Client: The target is the Fe-S cluster assembly sulfur transfer protein SufU from Pseudostreptobacillus hongkongensis: MNLEKLYQQTILEYNRSDLKKEIDDPTDVERGHNPSCGDDLSLVLKIDGNKIVDASFLGNGCAISTASSAILVELIKDKDVDFAKKLVTAFFKMMKSESLTEDERNILGNSEILEITKDMPARIKCSTLSWHSLKVILEKY

The starting binder is this nanobody: QVQLQESGGGLVQPGGSLRLSCAASGTIFRVRGMGWYRQAPGKERELVASINNLGRTNYAESVEGRFTISRDNVKNTLYLQMNSLKPEDTAMYYCRDEFTKSWGQGTQVTVSS

Backbone model:
Amino acid sequence: MNLEKLYQQTILEYNRSDLKKEIDDPTDVERGHNPSCGDDLSLVLKIDGNKIVDASFLGNGCAISTASSAILVELIKDKDVDFAKKLVTAFFKMMKSESLTEDERNILGNSEILEITKDMPARIKCSTLSWHSLKVILEKY
Amino acid sequence: QVQLQESGGGLVQPGGSLRLSCAASGTIFRVRGMGWYRQAPGKERELVASINNLGRTNYAESVEGRFTISRDNVKNTLYLQMNSLKPEDTAMYYCRDEFTKSWGQGTQVTVSS
Repeated sequence: MNLEKLYQQTILEYNRSDLKKEIDDPTDVERGHNPSCGDDLSLVLKIDGNKIVDASFLGNGCAISTASSAILVELIKDKDVDFAKKLVTAFFKMMKSESLTEDERNILGNSEILEITKDMPARIKCSTLSWHSLKVILEKY
Repeated sequence: QVQLQESGGGLVQPGGSLRLSCAASGTIFRVRGMGWYRQAPGKERELVASINNLGRTNYAESVEGRFTISRDNVKNTLYLQMNSLKPEDTAMYYCRDEFTKSWGQGTQVTVSS
């Protein structure tokens, strides 16, 4: 399977999942809004001490922003805040075509497939939407 | 629904080798991040190796150079080749689908002289 087909299949699979849920007593909610494509997604976290004990997203987004948000939530749930900070840093380095270490590449997990969107102006806004929301939340910690 | 079944465990002497398999069913395997975890008695379950949807691998420091994770997207099977086994590798080994957070039932690896 070539990279483009794997990307498309990955987007499809994450969109078929029932990934949106409300979280009881969330500690952080950060809205992401892209007026260009109409995306309006909120990242919802429950952080207890230094640990992200639950994560989800709510709202309406295109297939790319929905899948990117689902991958993000998958990667950070049950991880500590320091891991999530490293993940966000690695993700934006990847999207900006900066050099990554092997360790940085490894923590990206399935989000590495989103690199394909970095040179697509319409798609990069969607693929980065919830990652910007996470960056804002993590500045408080 | 994803079903995971581990196999290939057993008793082996120090320095020996084993190959673990994890058969996956019920979904599109090739888009999944997968991992091998292990749990020794009285210890928490720990990551041993992972492989993402692009085939990029990551290893715990304690097994790097000795263990190799791989996937067969045609057979929907995850593998762990374990070489140069040590007594401290003794544990129940679990396969995990990182997408669904599903676990297998585990396969026991015992390294003893």

Where do they meet?

Consultant: On a mostly helical surface. The binder's CDR1 loop lies against target M1, Q9, T10 and E13, CDR2 covers the stretch from E102 to I113, and CDR3 reaches Y14 and E74. Numbering runs sequentially along each chain, with no antibody scheme. All structures and outcomes here are computed, and would need confirming by experiment.

Client: The first trial mutates the binder with I28N. What happens?

Consultant: I28, in CDR1, rests against target E13. With the mutation, predicted affinity rises sharply. N28 keeps that contact, and binder R32 now meets E13 too. A polar amide probably suits this charged neighbour better than a hydrocarbon does. This variant becomes the template, the best design so far, on which further mutations are made and judged.

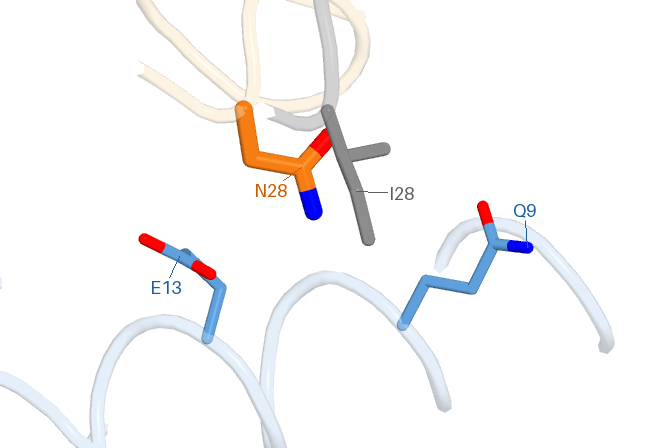
I28N near target Q9 and E13, with the old side chain gray, the new one orange and target residues blue. Dashes in these pictures mark polar contacts in a single prediction; the text counts only contacts that most of the models share.

Client: What about N52D, in CDR2?

Consultant: N52 sits against target G109, hydrogen bonding to its backbone and to E112. The variant is far less likely to bind, by the model, and has no reliable pose. Aspartate lacks the amide's hydrogen bond donor and brings a negative charge toward E112, either of which could be responsible.

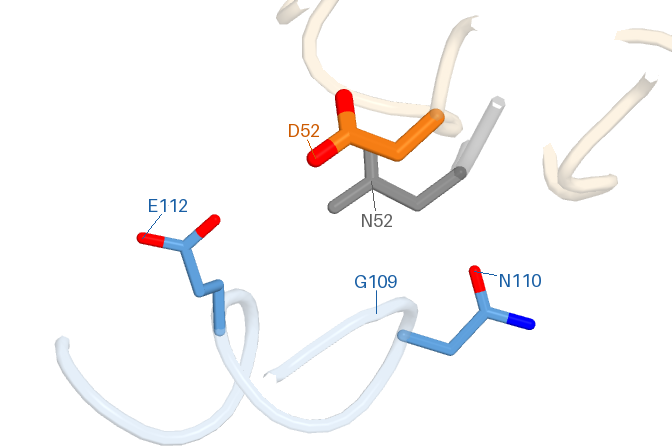
N52D beside target G109, N110 and E112.

Client: And G33Y together with N52W?

Consultant: G33, in CDR1, only grazes target N110, while N52 bonds to G109 and E112. The modelled interaction gets much weaker, and the binder cannot be placed with confidence. Two large rings may not fit here, though their effects can't be separated.

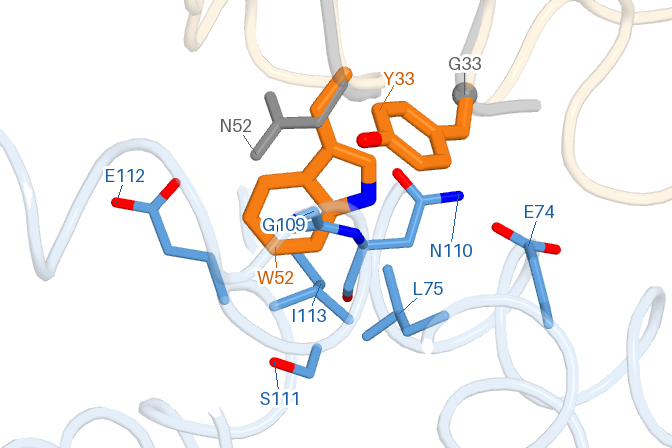
G33Y and N52W laid onto the template's pose, with target residues including E74, G109, N110 and E112.

Client: How does N58Q fare?

Consultant: In the template, N58 of CDR2 leans on target N106. Predicted affinity decreases greatly. Q58 still touches N106, so the contacts don't explain why a slightly longer amide costs so much.

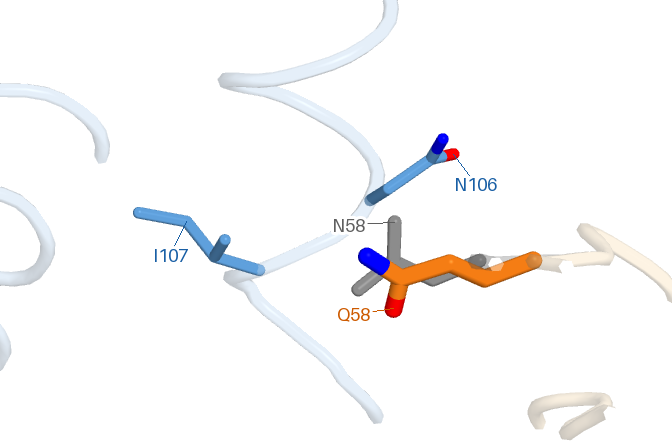
N58Q next to target N106 and I107.

Client: What does T57P do, one position back?

Consultant: T57 makes only glancing contact with target N106. The mutation is predicted to improve binding, and it joins the template. P57 is just as marginal to the interface, so no new contact accounts for the gain. Proline may stiffen CDR2 in a useful shape.

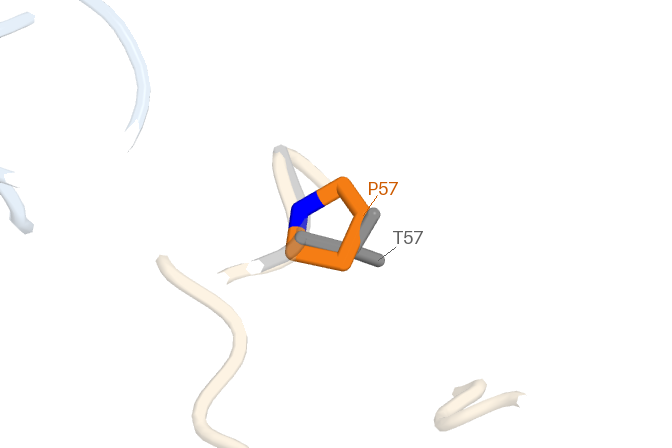
T57P, with no target residue near enough to be drawn.

Client: Back in CDR1, what about R32L?

Consultant: R32 now forms a salt bridge with target E13. Predicted affinity falls steeply, and no dependable pose emerges. Leucine cannot pair with a carboxylate, which suggests that the charge pairing matters.

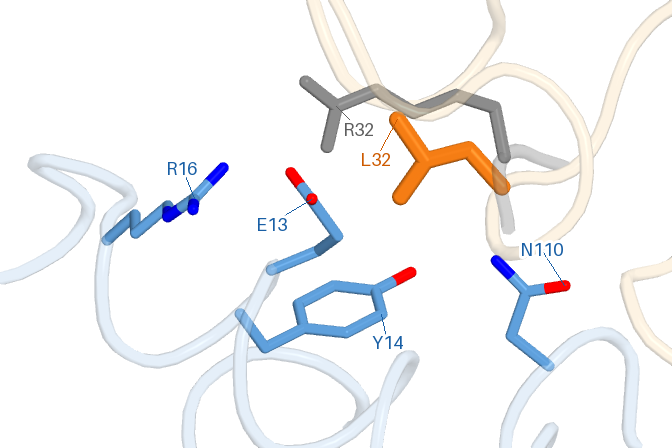
R32L among target E13, Y14, R16 and N110.

Client: Suppose R32N is combined with N52L.

Consultant: R32 pairs with target E13, and N52 bonds to G109 and E112. By the model, this variant is much less likely to bind, and its placement is uncertain. Asparagine is short and neutral, and leucine's side chain cannot hydrogen bond, so two polar anchors are plausibly lost at once.

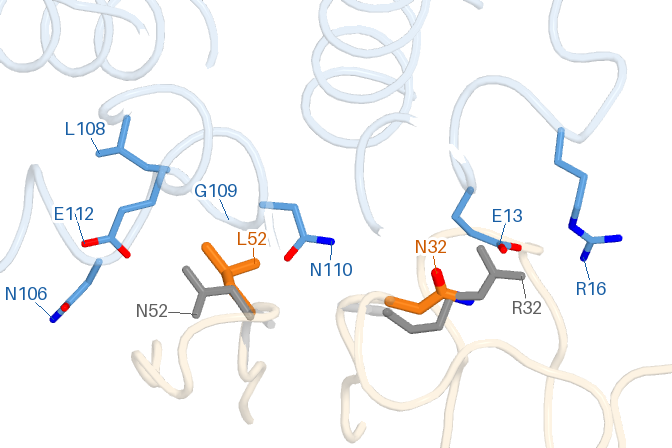
R32N and N52L laid onto the template's pose, with target residues including E13, G109 and E112.

Client: What comes of L54I with E98P?

Consultant: L54, in CDR2, nestles against target E112 and I113, and E98, in CDR3, against E74. The pair is predicted to impair binding severely. Both new residues keep those contacts, but hydrogen bonds vanish elsewhere: binder V31 to target N110, binder N53 to T10, and binder K101 to E74. Proline's rigidity or isoleucine's branching near the backbone may shift the loops.

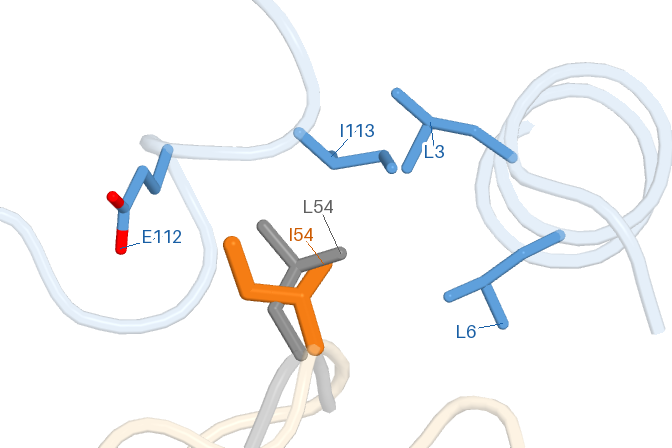
L54I with target L3, L6, E112 and I113.

Client: And N53F with F99Y?

Consultant: N53, in CDR2, touches target L6 and N110, hydrogen bonds to T10, and bonds through its backbone to N110. F99, in CDR3, lies against target Y14, S17 and L19. The modelled interaction gets far weaker, leaving no trustworthy pose. Phenylalanine at 53 may be too bulky and cannot replace the T10 bond, but the tyrosine could contribute too.

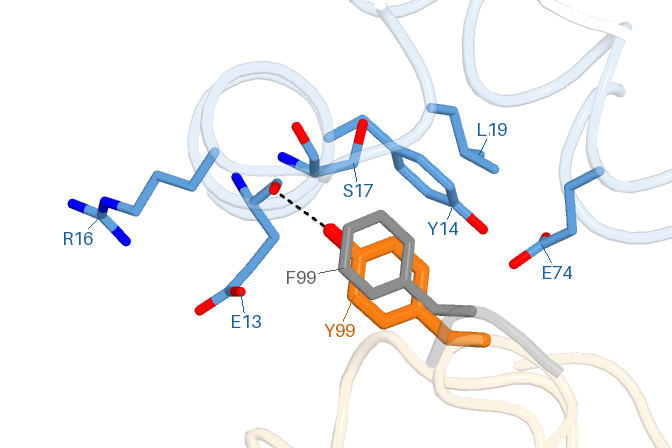
F99Y with nearby target residues, including Y14, S17 and L19.

Client: How about N28H with N53S?

Consultant: N28 contacts target E13, while N53 engages L6, T10 and N110. Predicted affinity decreases. H28 adds a hydrogen bond to E13, S53 adds one to N110, and binder L54 picks up L6, yet position 53 loses both T10 and L6. That loss may outweigh the gains, though neither mutation is tested alone.

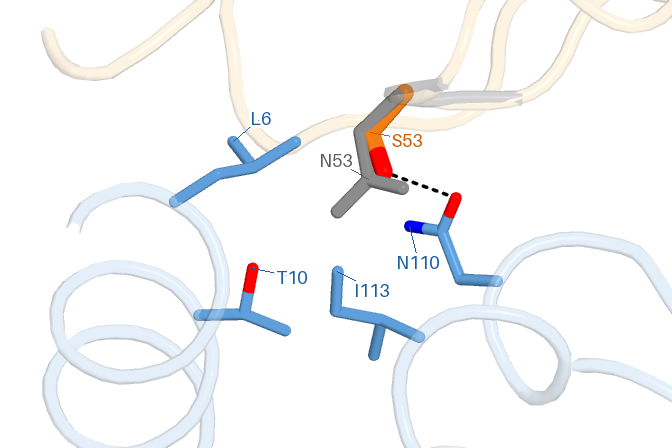
N53S amid target L6, T10, N110 and I113.

Client: What does N53T do by itself?

Consultant: It replaces the same asparagine, with its links to target L6, T10 and N110. The variant is less likely to bind, by the model. T53 retains the N110 contact and backbone bond but gives up T10 and L6. Threonine is polar, but apparently too short to stand in for the amide.

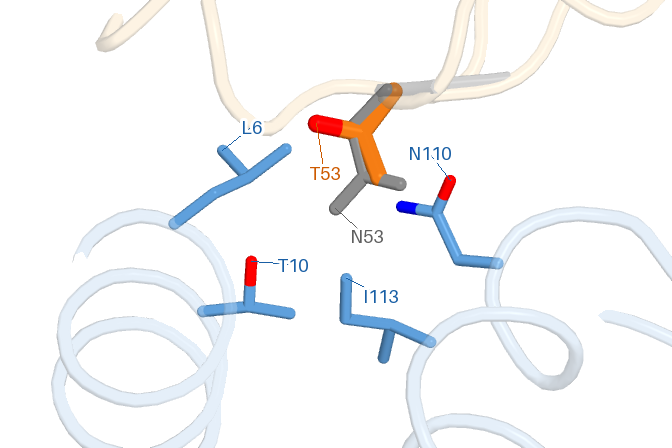
N53T amid target L6, T10, N110 and I113.

Client: Take R56H with P57S, both in CDR2.

Consultant: R56 lies along target R105, N106 and E112, forming a salt bridge with E112 despite R105's like charge. P57 just brushes N106. Predicted affinity falls a long way, with no convincing pose. Histidine is shorter and mostly neutral, so it probably loses the bridge, and serine may undo whatever proline contributes.

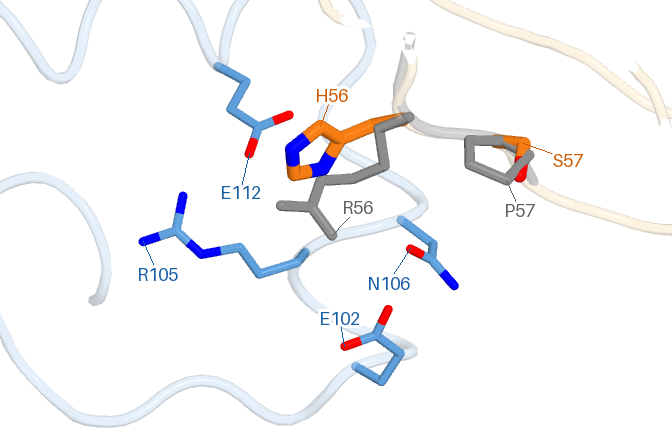
R56H and P57S laid onto the template's pose, near target E102, R105, N106 and E112.

Client: What happens with N53P?

Consultant: N53 hydrogen bonds to target T10 and, through its backbone, to N110. This mutation is predicted to impair binding badly. P53 touches L6 and N110 but makes neither bond. Although binder L54 gains L6, binder V31 loses its T10 contact and N110 bond, and binder R56 loses N106. Proline has no backbone NH to donate, which may be why it costs more than threonine.

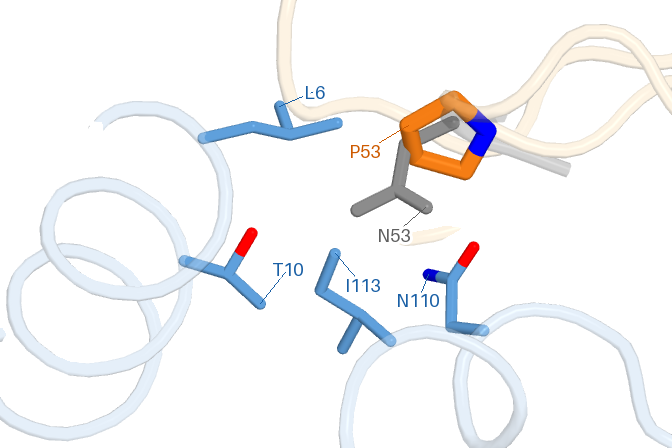
N53P with target L6, T10, N110 and I113.

Client: And R56I?

Consultant: R56 bridges to target E112 and rests on R105 and N106. The modelled interaction gets much weaker. I56 scarcely reaches N106 or E112, and binder V31 loses its backbone bond to N110. Removing the repulsion from R105 seems poor compensation for losing arginine's reach and salt bridge.

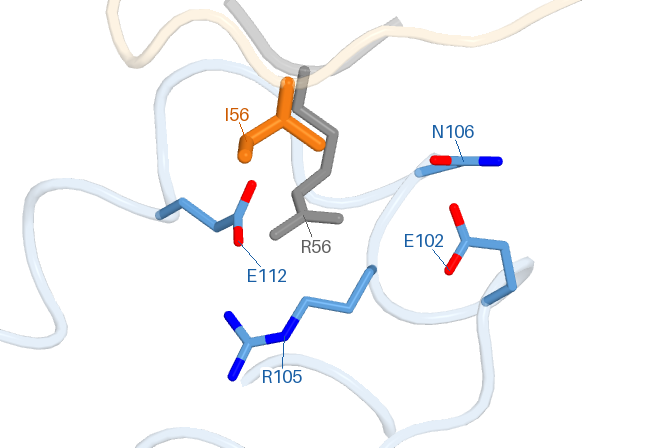
R56I facing target E102, R105, N106 and E112.

Client: What about two serines, N28S and N58S?

Consultant: N28 sits against target E13, and N58 against N106. Predicted affinity falls. Each serine hardly touches its partner, so the shorter side chains probably leave the interface looser, though the loss can't be assigned to either one.

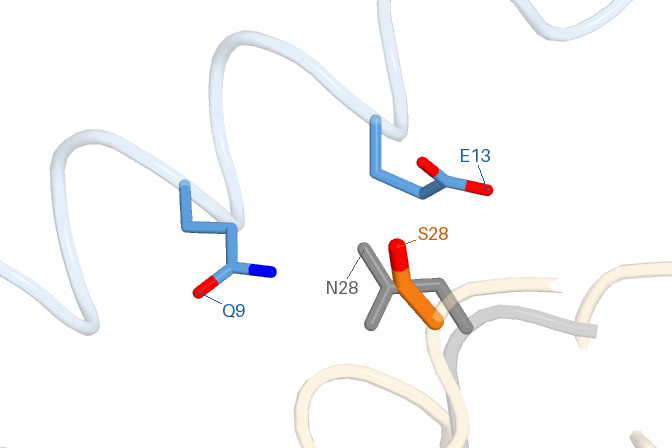
N28S near target Q9 and E13.

Client: How does R30A with N52D turn out?

Consultant: R30, in CDR1, contacts target M1 and L6, while N52 bonds to G109 and E112. The variant is far less likely to bind, by the model, and its pose is unresolved. N52D does that alone, so this trial says little about R30A.

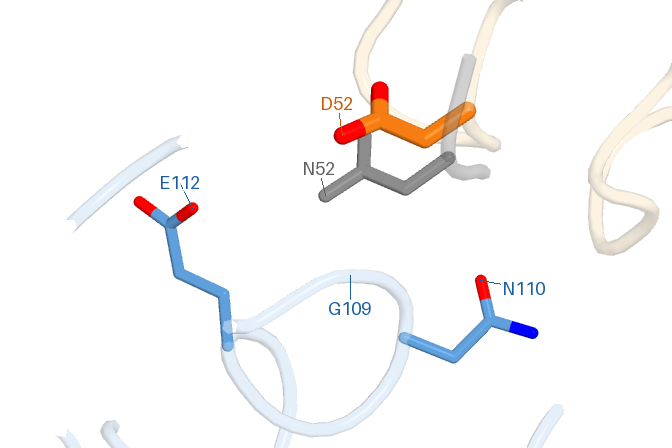
N52D beside target G109, N110 and E112.

Client: In CDR3, what do F99A and K101R do together?

Consultant: F99 lies against target Y14, S17 and L19, and K101 hydrogen bonds to the backbone of E74. Predicted affinity increases, and both mutations enter the template. A99 only skims Y14 and E74. R101 keeps the E74 bond, rests on target K77 despite their like charges, bonds to its backbone, and forms a salt bridge with D78. Those contacts plausibly outweigh the lost ring, but neither mutation is isolated.

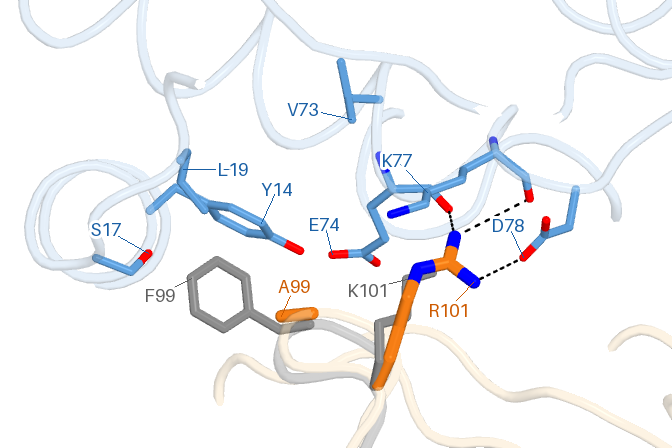
F99A and K101R with target residues including Y14, E74, K77 and D78.

Client: And R56K, in CDR2?

Consultant: R56 still lies along target R105, N106 and E112, bridging to the last. Predicted affinity decreases sharply. K56 keeps the salt bridge and stays near R105's positive charge, but loses the close fit against all three residues. Charge alone appears insufficient, and arginine's broad, flat end probably supplies that fit.

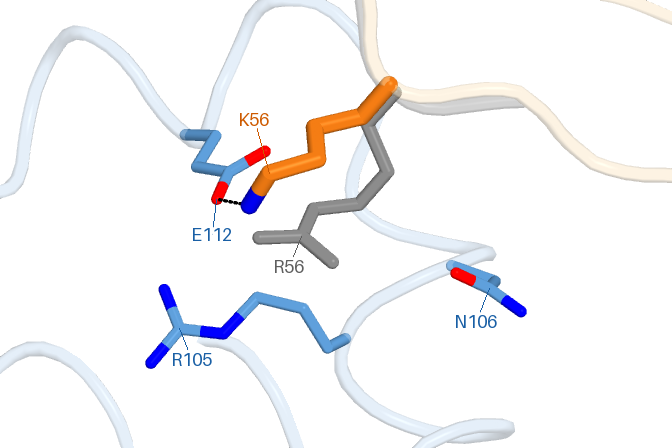
R56K facing target R105, N106 and E112.

Client: Which design comes out best overall?

Consultant: The one carrying I28N, T57P, F99A and K101R, whose predicted affinity is far above the starting design's and whose modelled interface is confident. Its sequence is: QVQLQESGGGLVQPGGSLRLSCAASGTNFRVRGMGWYRQAPGKERELVASINNLGRPNYAESVEGRFTISRDNVKNTLYLQMNSLKPEDTAMYYCRDEATRSWGQGTQVTVSS

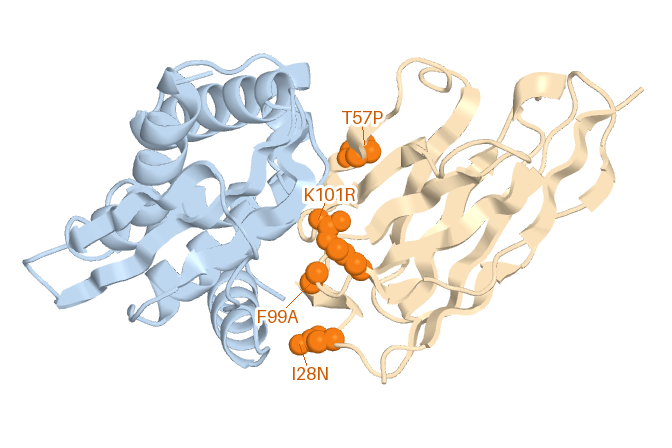
The whole final complex, with the target pale blue, the binder pale orange and side chains that differ from the start as orange spheres.

Client: So what does this target want from a binder?

Consultant: The predictions favor polar side chains of the right length, with arginines facing the target's acidic residues. In CDR1, that means N28 and R32 at target E13, with V31 against Q9 and T10. In CDR3, they favor R101 reaching target K77 and D78, at least alongside a small residue at 99.

In CDR2, they favor asparagine at 52 for target G109 and E112, asparagine at 53 for T10 and N110, and arginine specifically at 56 for E112 and its neighbours. Proline suits 57, perhaps by shaping the loop, and asparagine suits 58, beside target N106.

They argue against an acid at 52, against losing the charge at 32, and against proline at 53. Bulky rings at 33, 52 or 53 and proline at 98 are suspect too, though seen only in pairs. Even conservative swaps such as R56K and N58Q carry a large predicted cost on this surface.